Client: How does this nanobody sit on its target, a Streptomyces RelE/ParE family toxin?

Target: MSWTVTWEPSAVNATVRFLEESPDTLDEVFAASDMLAEDPKPAGSTPWGTSHRRLRVGRWRLLYRIDDANRTLHIEHVGFTA

Starting nanobody: QWQLVESGGGLVQAGGSLRLSCTASGFTGILYMMGWYRQTAGNEREWVAFIAYSGSSIYADSVKGRFTISRDNAKNTVYLQMNSLKPEDTAVYYCAAKAKGASSVSWGQGTPVTVSS

Computed backbone of the complex, before any changes:
């Protein structure tokens, strides 16, 4: 059973800039989100505090919270390294 | 050769409501993001609302609490429910989508909305 993935408004907003400037860069971060729904703790992720994990996919960095009670991952921050 | 097909625009009095629809006609695959921009004459296009494939949504500050975006992934359709409309919401509304694997955003032709005072 897959997890629900929700994005915090600030994380979605970070991707909107790329819709206008370079939409091809977005496939990688959306594919990472798809992967997390099937595996919340992939090999490339590391713990961050008690409920969070960080994941790097290419030039993208994701910070997400694992909400076991609701079987939900909350993408709280997304960054891109130029 | 799929395309975004918008509907639901028109003329409405201030305080009224409209529901916009946009369907990715002929599309197969995943639309990672769908949403709406709007544009008034002589100004840059501004984003209004976006919804990710998962259903997570964001709104421009000027429409929060009045507009609701939703999507039906089985139909490749995005909706914008516009309530409590104001004259400043008058614009051409454009559907936009980022498909998986696409190097550019796909745009609809626009649907005009006029809100009279």

Consultant: It covers a mostly helical face. Binder M33, W47, F50 and I58 lie over target P9, V12, V16, L19 and F30, while binder Y32, K98 and G101 meet target D27. Numbering is sequential along each chain. Every structure here is computed, and every outcome is inferred from those structures, never measured.

Client: What does the first step, Y32->N + S103->Y + V105->F, do?

Consultant: It comes out far behind in the prediction. Binder Y32 originally touches target D27, F30 and D34, and V105 rests on target L19 and P23. The variant has no reliable placement, and no single substitution can be blamed.

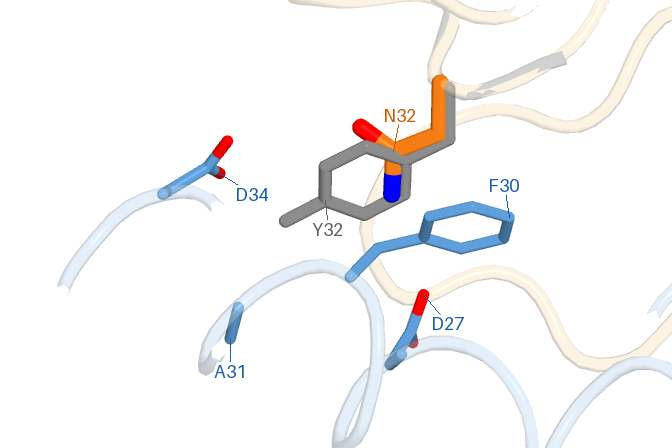
Y32->N overlaid on the earlier pose near target D27, F30 and D34, with the old side chain gray, the new orange and the target blue. The close-ups each come from a single predicted structure, whose polar contacts are dashed; a bond that most other predictions lack is treated as absent in the text.

Client: And K100->Y, in CDR3?

Consultant: Binding is much less likely, by the model. The lysine only grazes target D27, yet the pose becomes uncertain. Lost charge or added bulk may matter, but the contacts don't settle it.

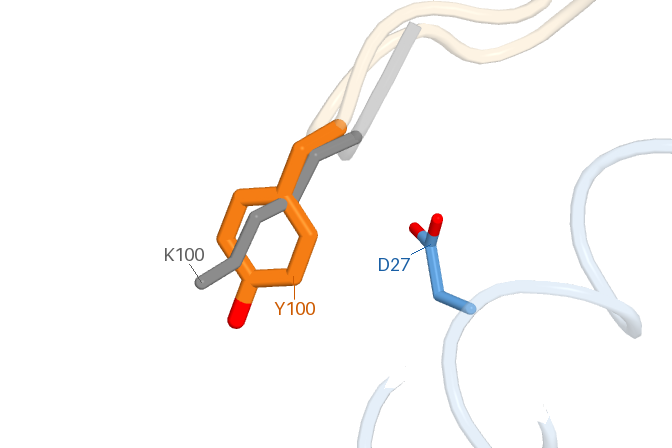
K100->Y overlaid on the earlier pose beside target D27.

Client: What about K98->I?

Consultant: The prediction is about level, so the start stays. Binder K98's salt bridge and G101's backbone hydrogen bond to target D27 disappear. Isoleucine reaches target F30 and binder M33 gains target W7, V12 and T15, which may compensate.

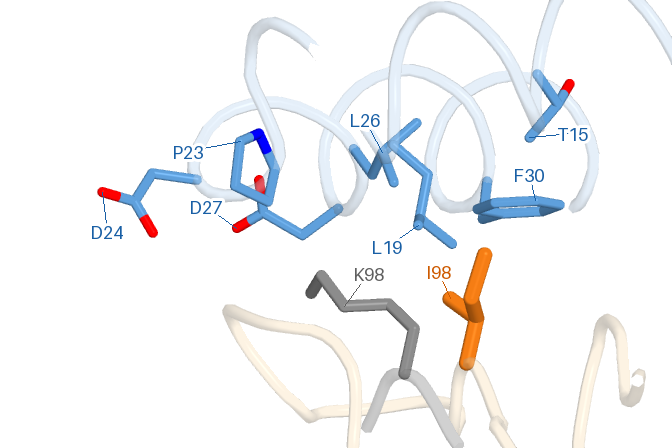
K98->I near target L19, P23, D27 and F30.

Client: Y32->M + S54->I + S56->Y?

Consultant: That falls far behind in the prediction, without a dependable pose. It replaces two hydrogen-bonding side chains, binder Y32 at target D34 and binder S56 at target W7's backbone, though their roles aren't separated.

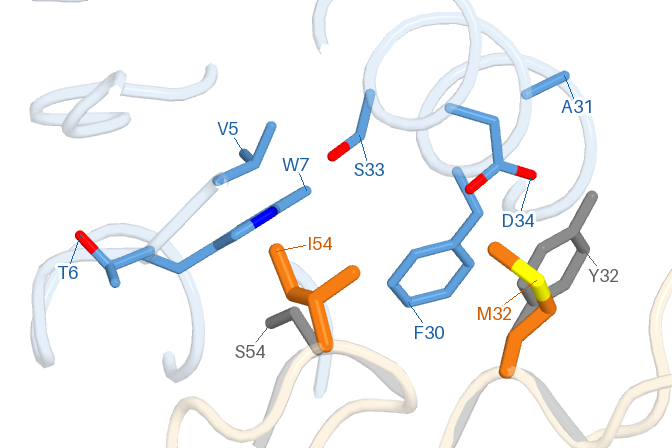
Y32->M + S54->I overlaid on the earlier pose near target W7, F30 and D34.

Client: How does S54->T fare?

Consultant: It is more likely to bind, by the model, and becomes the running best. This CDR2 serine hardly reaches target V5 and W7. Threonine rests against that tryptophan, plausibly through its extra methyl group.

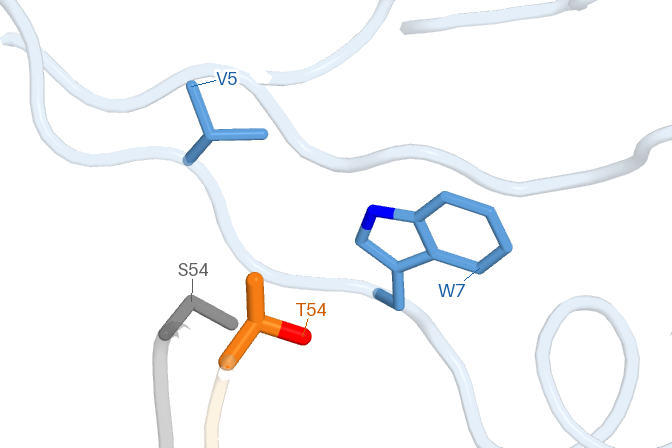
S54->T beside target V5 and W7.

Client: Then Y32->L + S57->T?

Consultant: The model makes it much less likely to bind. Binder Y32 lies against target D27 and F30, whereas S57 just brushes target P9. Losing the ring is a plausible cause, but no trustworthy pose confirms it.

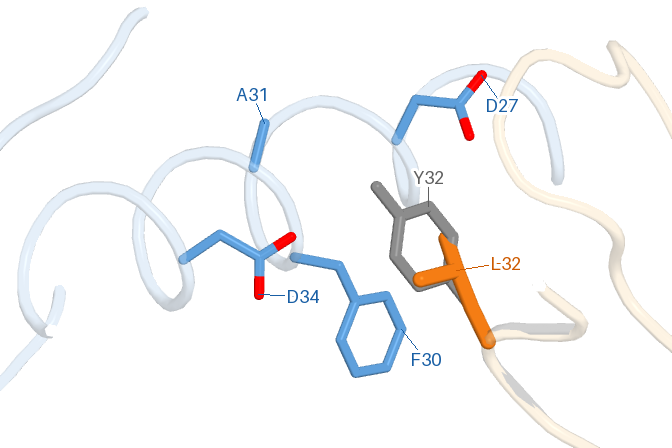
Y32->L overlaid on the earlier pose near target D27 and F30.

Client: What of I58->M, in CDR2?

Consultant: It lands far behind in the prediction. Methionine keeps target V12 and N13 but loses P9 and V16, and binder M33 leaves target L19. A flexible, unbranched chain may fit this helix surface poorly.

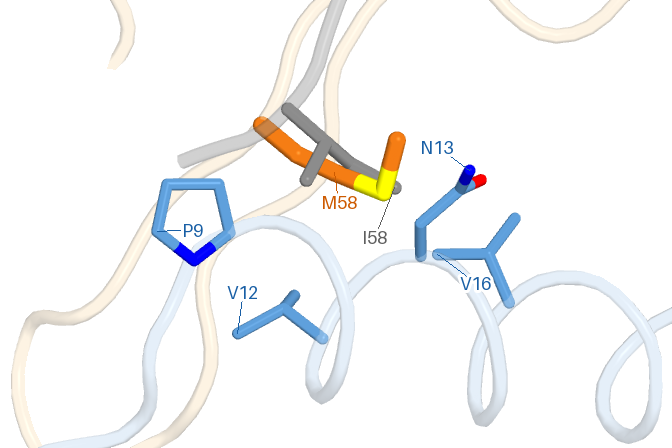
I58->M against target P9, V12, N13 and V16.

Client: And M33->L + A52->I?

Consultant: The pair comes out far ahead in the prediction and joins the running best. Binder residue 33 keeps target L19 and trades F30 for T15. Binder residue 52 shifts from target V12 to W7 and F30, and binder Y53 gains a hydrogen bond to target F30's backbone. Together they seem to fill the hydrophobic patch better.

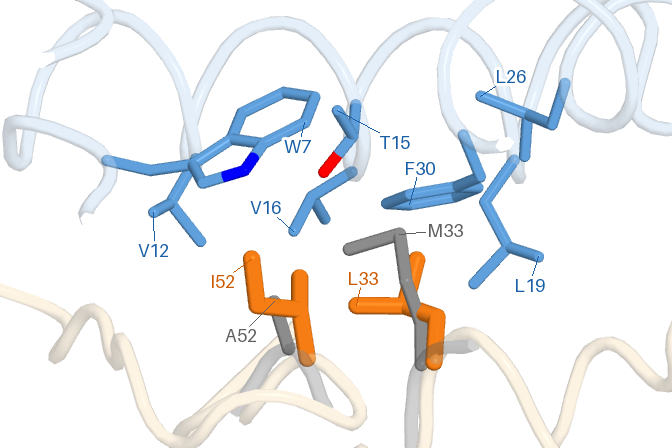
M33->L + A52->I among target W7, T15, L19 and F30.

Client: L33->E + S57->L + K100->N?

Consultant: Much less likely to bind, by the model, and no pose is convincing. Binder L33 sits on target T15 and L19, where burying a charge would probably be costly. The other two positions only skim the target but could contribute.

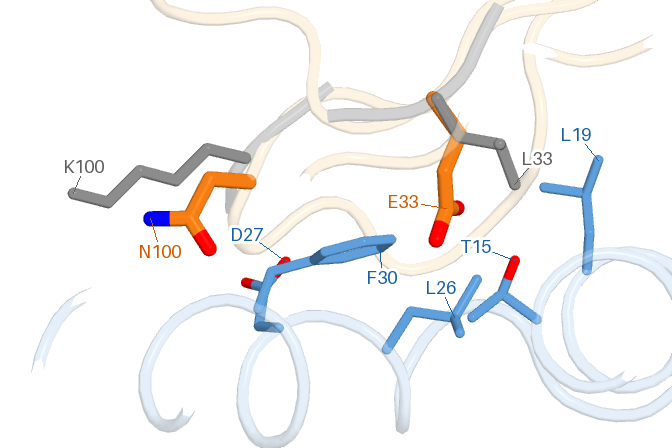
L33->E + K100->N overlaid on the earlier pose near target T15, L19 and D27.

Client: What happens with L31->F + I52->A + I58->V?

Consultant: It comes out behind in the prediction. Alanine loses target W7 and F30, and binder Y53 loses its backbone bond, suggesting that residue 52 needs bulk. Valine trades target P9 for N13, while binder residue 31 makes no lasting contact either way.

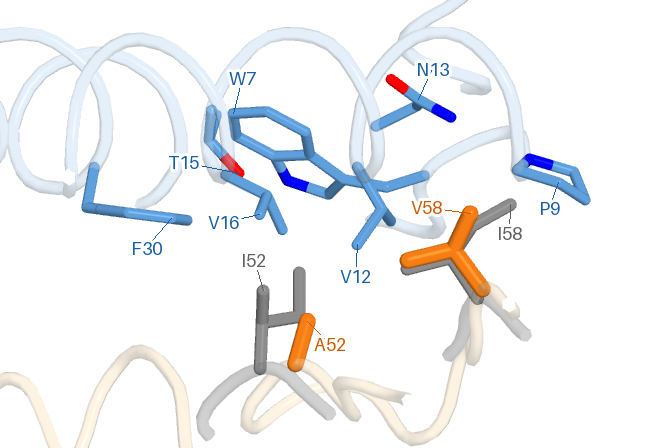
I52->A + I58->V near target W7, P9, N13 and F30.

Client: Y53->A + K100->T + G101->R?

Consultant: The prediction puts it far behind, with no settled pose. Alanine removes a ring that lies on target F30 and a hydroxyl able to bond target D34. Arginine may also disturb binder G101's backbone bond to target D27.

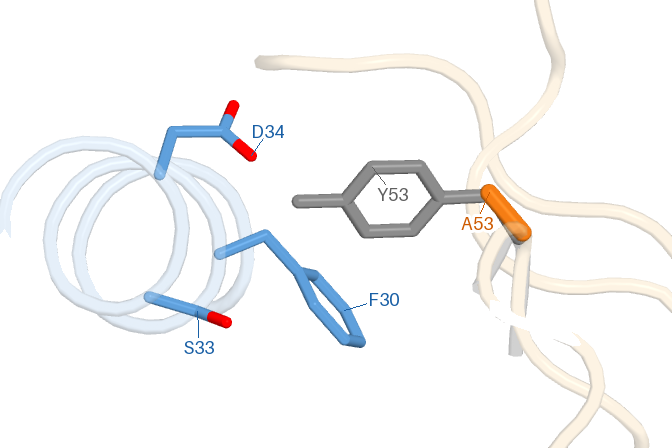
Y53->A overlaid on the earlier pose near target F30, S33 and D34.

Client: How about Y32->L + I52->A + I58->V?

Consultant: By the model, binding is far less likely, and the placement is unclear. Binder Y32 and I52 both touch target F30, so shrinking them together may leave it poorly covered. Binder I58, on target P9 and V12, is shortened too.

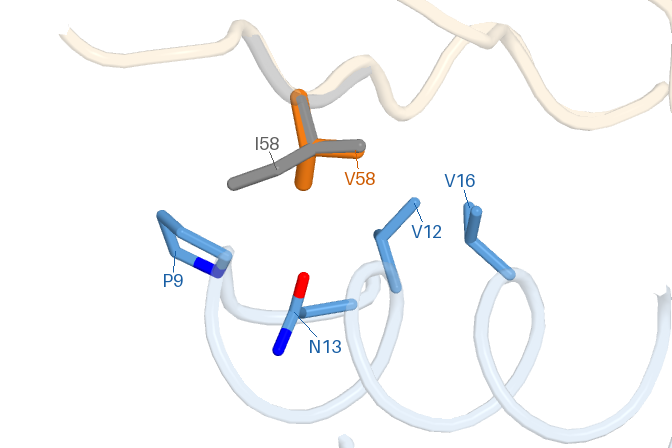
I58->V overlaid on the earlier pose near target P9 and V12.

Client: And I52->F + S57->R + V105->T?

Consultant: It trails far behind in the prediction. Phenylalanine adds target V12 and T15, threonine bonds to target L19's backbone, and arginine stays peripheral. However, binder Y32, L33 and W47 lose target D27, T15 and V16 respectively. Perhaps the larger ring wedges the surfaces apart.

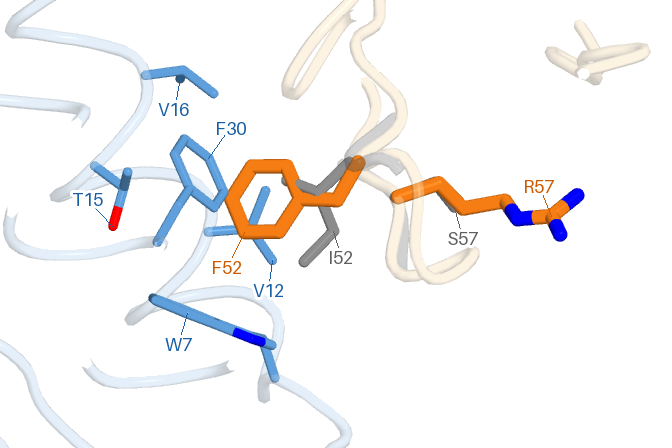
I52->F + S57->R near target W7, V12, T15 and F30.

Client: S57->I + I58->T + V105->A?

Consultant: This comes out ahead in the prediction, and all three enter the running best. Threonine keeps target P9 and V12, adds N13 and hydrogen-bonds to P9's backbone. Alanine retains target L19 but not P23, and binder I57 makes only glancing contact. Binder W47 and W107 gain target N13 and E20, while binder L33 and K98 lose target T15 and L19. The credit belongs to the set.

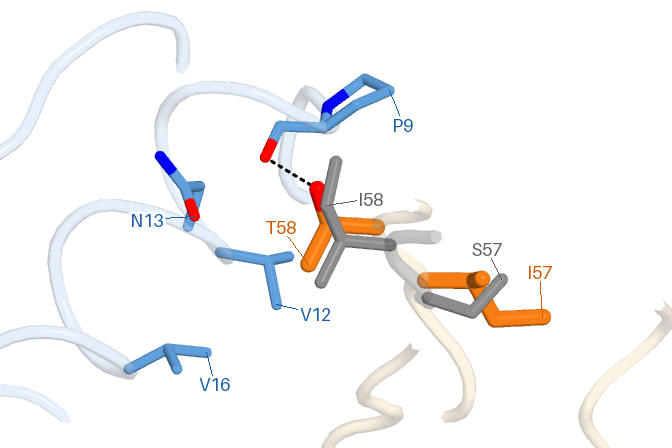
S57->I + I58->T beside target P9, V12 and N13.

Client: What does Y32->D do?

Consultant: It is about as likely to bind, by the model, and isn't kept. Aspartate still touches target F30 but sits near the like charge of D27, and binder Y53 loses its hydrogen bonds. A new salt bridge from binder K100 to target D34 may offset that.

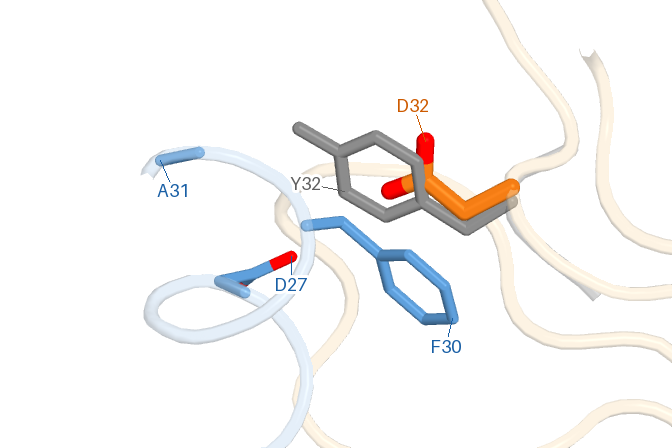
Y32->D near target D27, F30 and A31.

Client: S104->V?

Consultant: The prediction hardly moves, so serine stays. Either side chain only brushes target P23, although binder K98 gains a hydrogen bond to that proline's backbone.

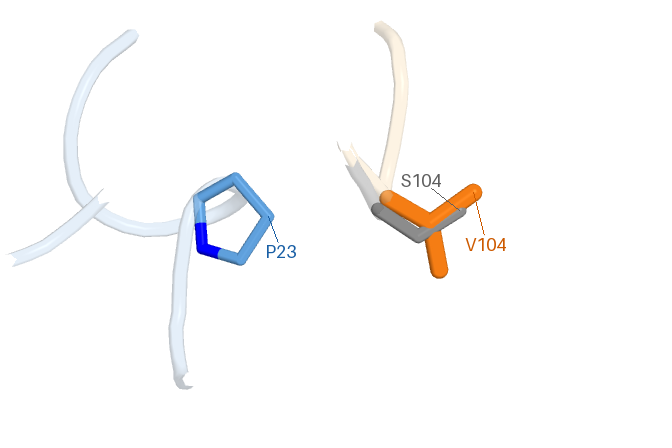
S104->V beside target P23.

Client: And T58->V?

Consultant: It comes out about even in the prediction, leaving the running best unchanged. Valine covers the same target P9, V12 and N13 without the hydrogen bond, so the compact, branched shape appears to matter more than the hydroxyl.

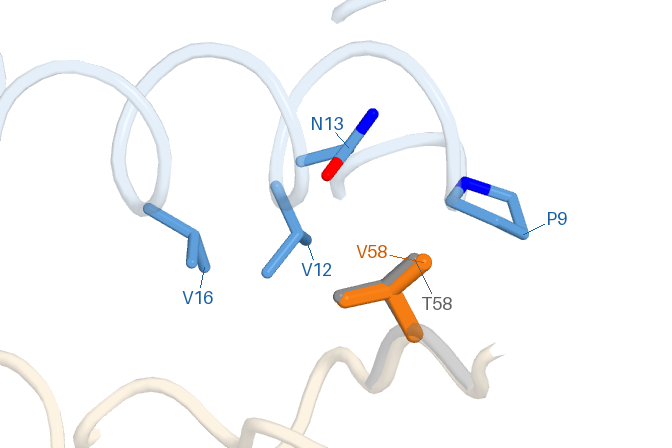
T58->V against target P9, V12 and N13.

Client: Which design leads overall?

Consultant: The one carrying M33->L + A52->I + S54->T + S57->I + I58->T + V105->A. Its interface is confidently predicted, and it is far more likely to bind than the start, by the model.

Its sequence: QWQLVESGGGLVQAGGSLRLSCTASGFTGILYLMGWYRQTAGNEREWVAFIIYTGSITYADSVKGRFTISRDNAKNTVYLQMNSLKPEDTAVYYCAAKAKGASSASWGQGTPVTVSS

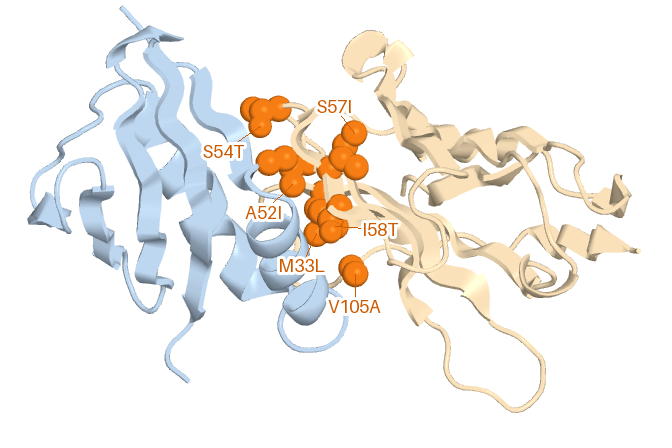
The final complex, with the target pale blue, the binder pale orange and side chains that differ from the start as orange spheres.

Client: So what does this target want from a binder?

Consultant: The predictions favor well-fitted hydrophobic cover for target W7, V12, V16, L19 and F30: medium aliphatic side chains at binder 33 and 52, flanked by W47 and F50. They also favor threonine at binder 54 and a compact, branched threonine or valine at 58. Alanine suffices at 105.

Around that core, the leading design pairs binder Y53 with target F30 and D34, binder S56 with target W7's backbone, and binder K98 and G101 with target D27. Binder Y32 and K98 each tolerate a replacement that comes with new contacts elsewhere.

The predictions disfavor methionine at binder 58 and tyrosine at 100. Less certainly, since they come with other substitutions, they argue against a charge at 33, alanine or phenylalanine at 52, and losing the ring at 53.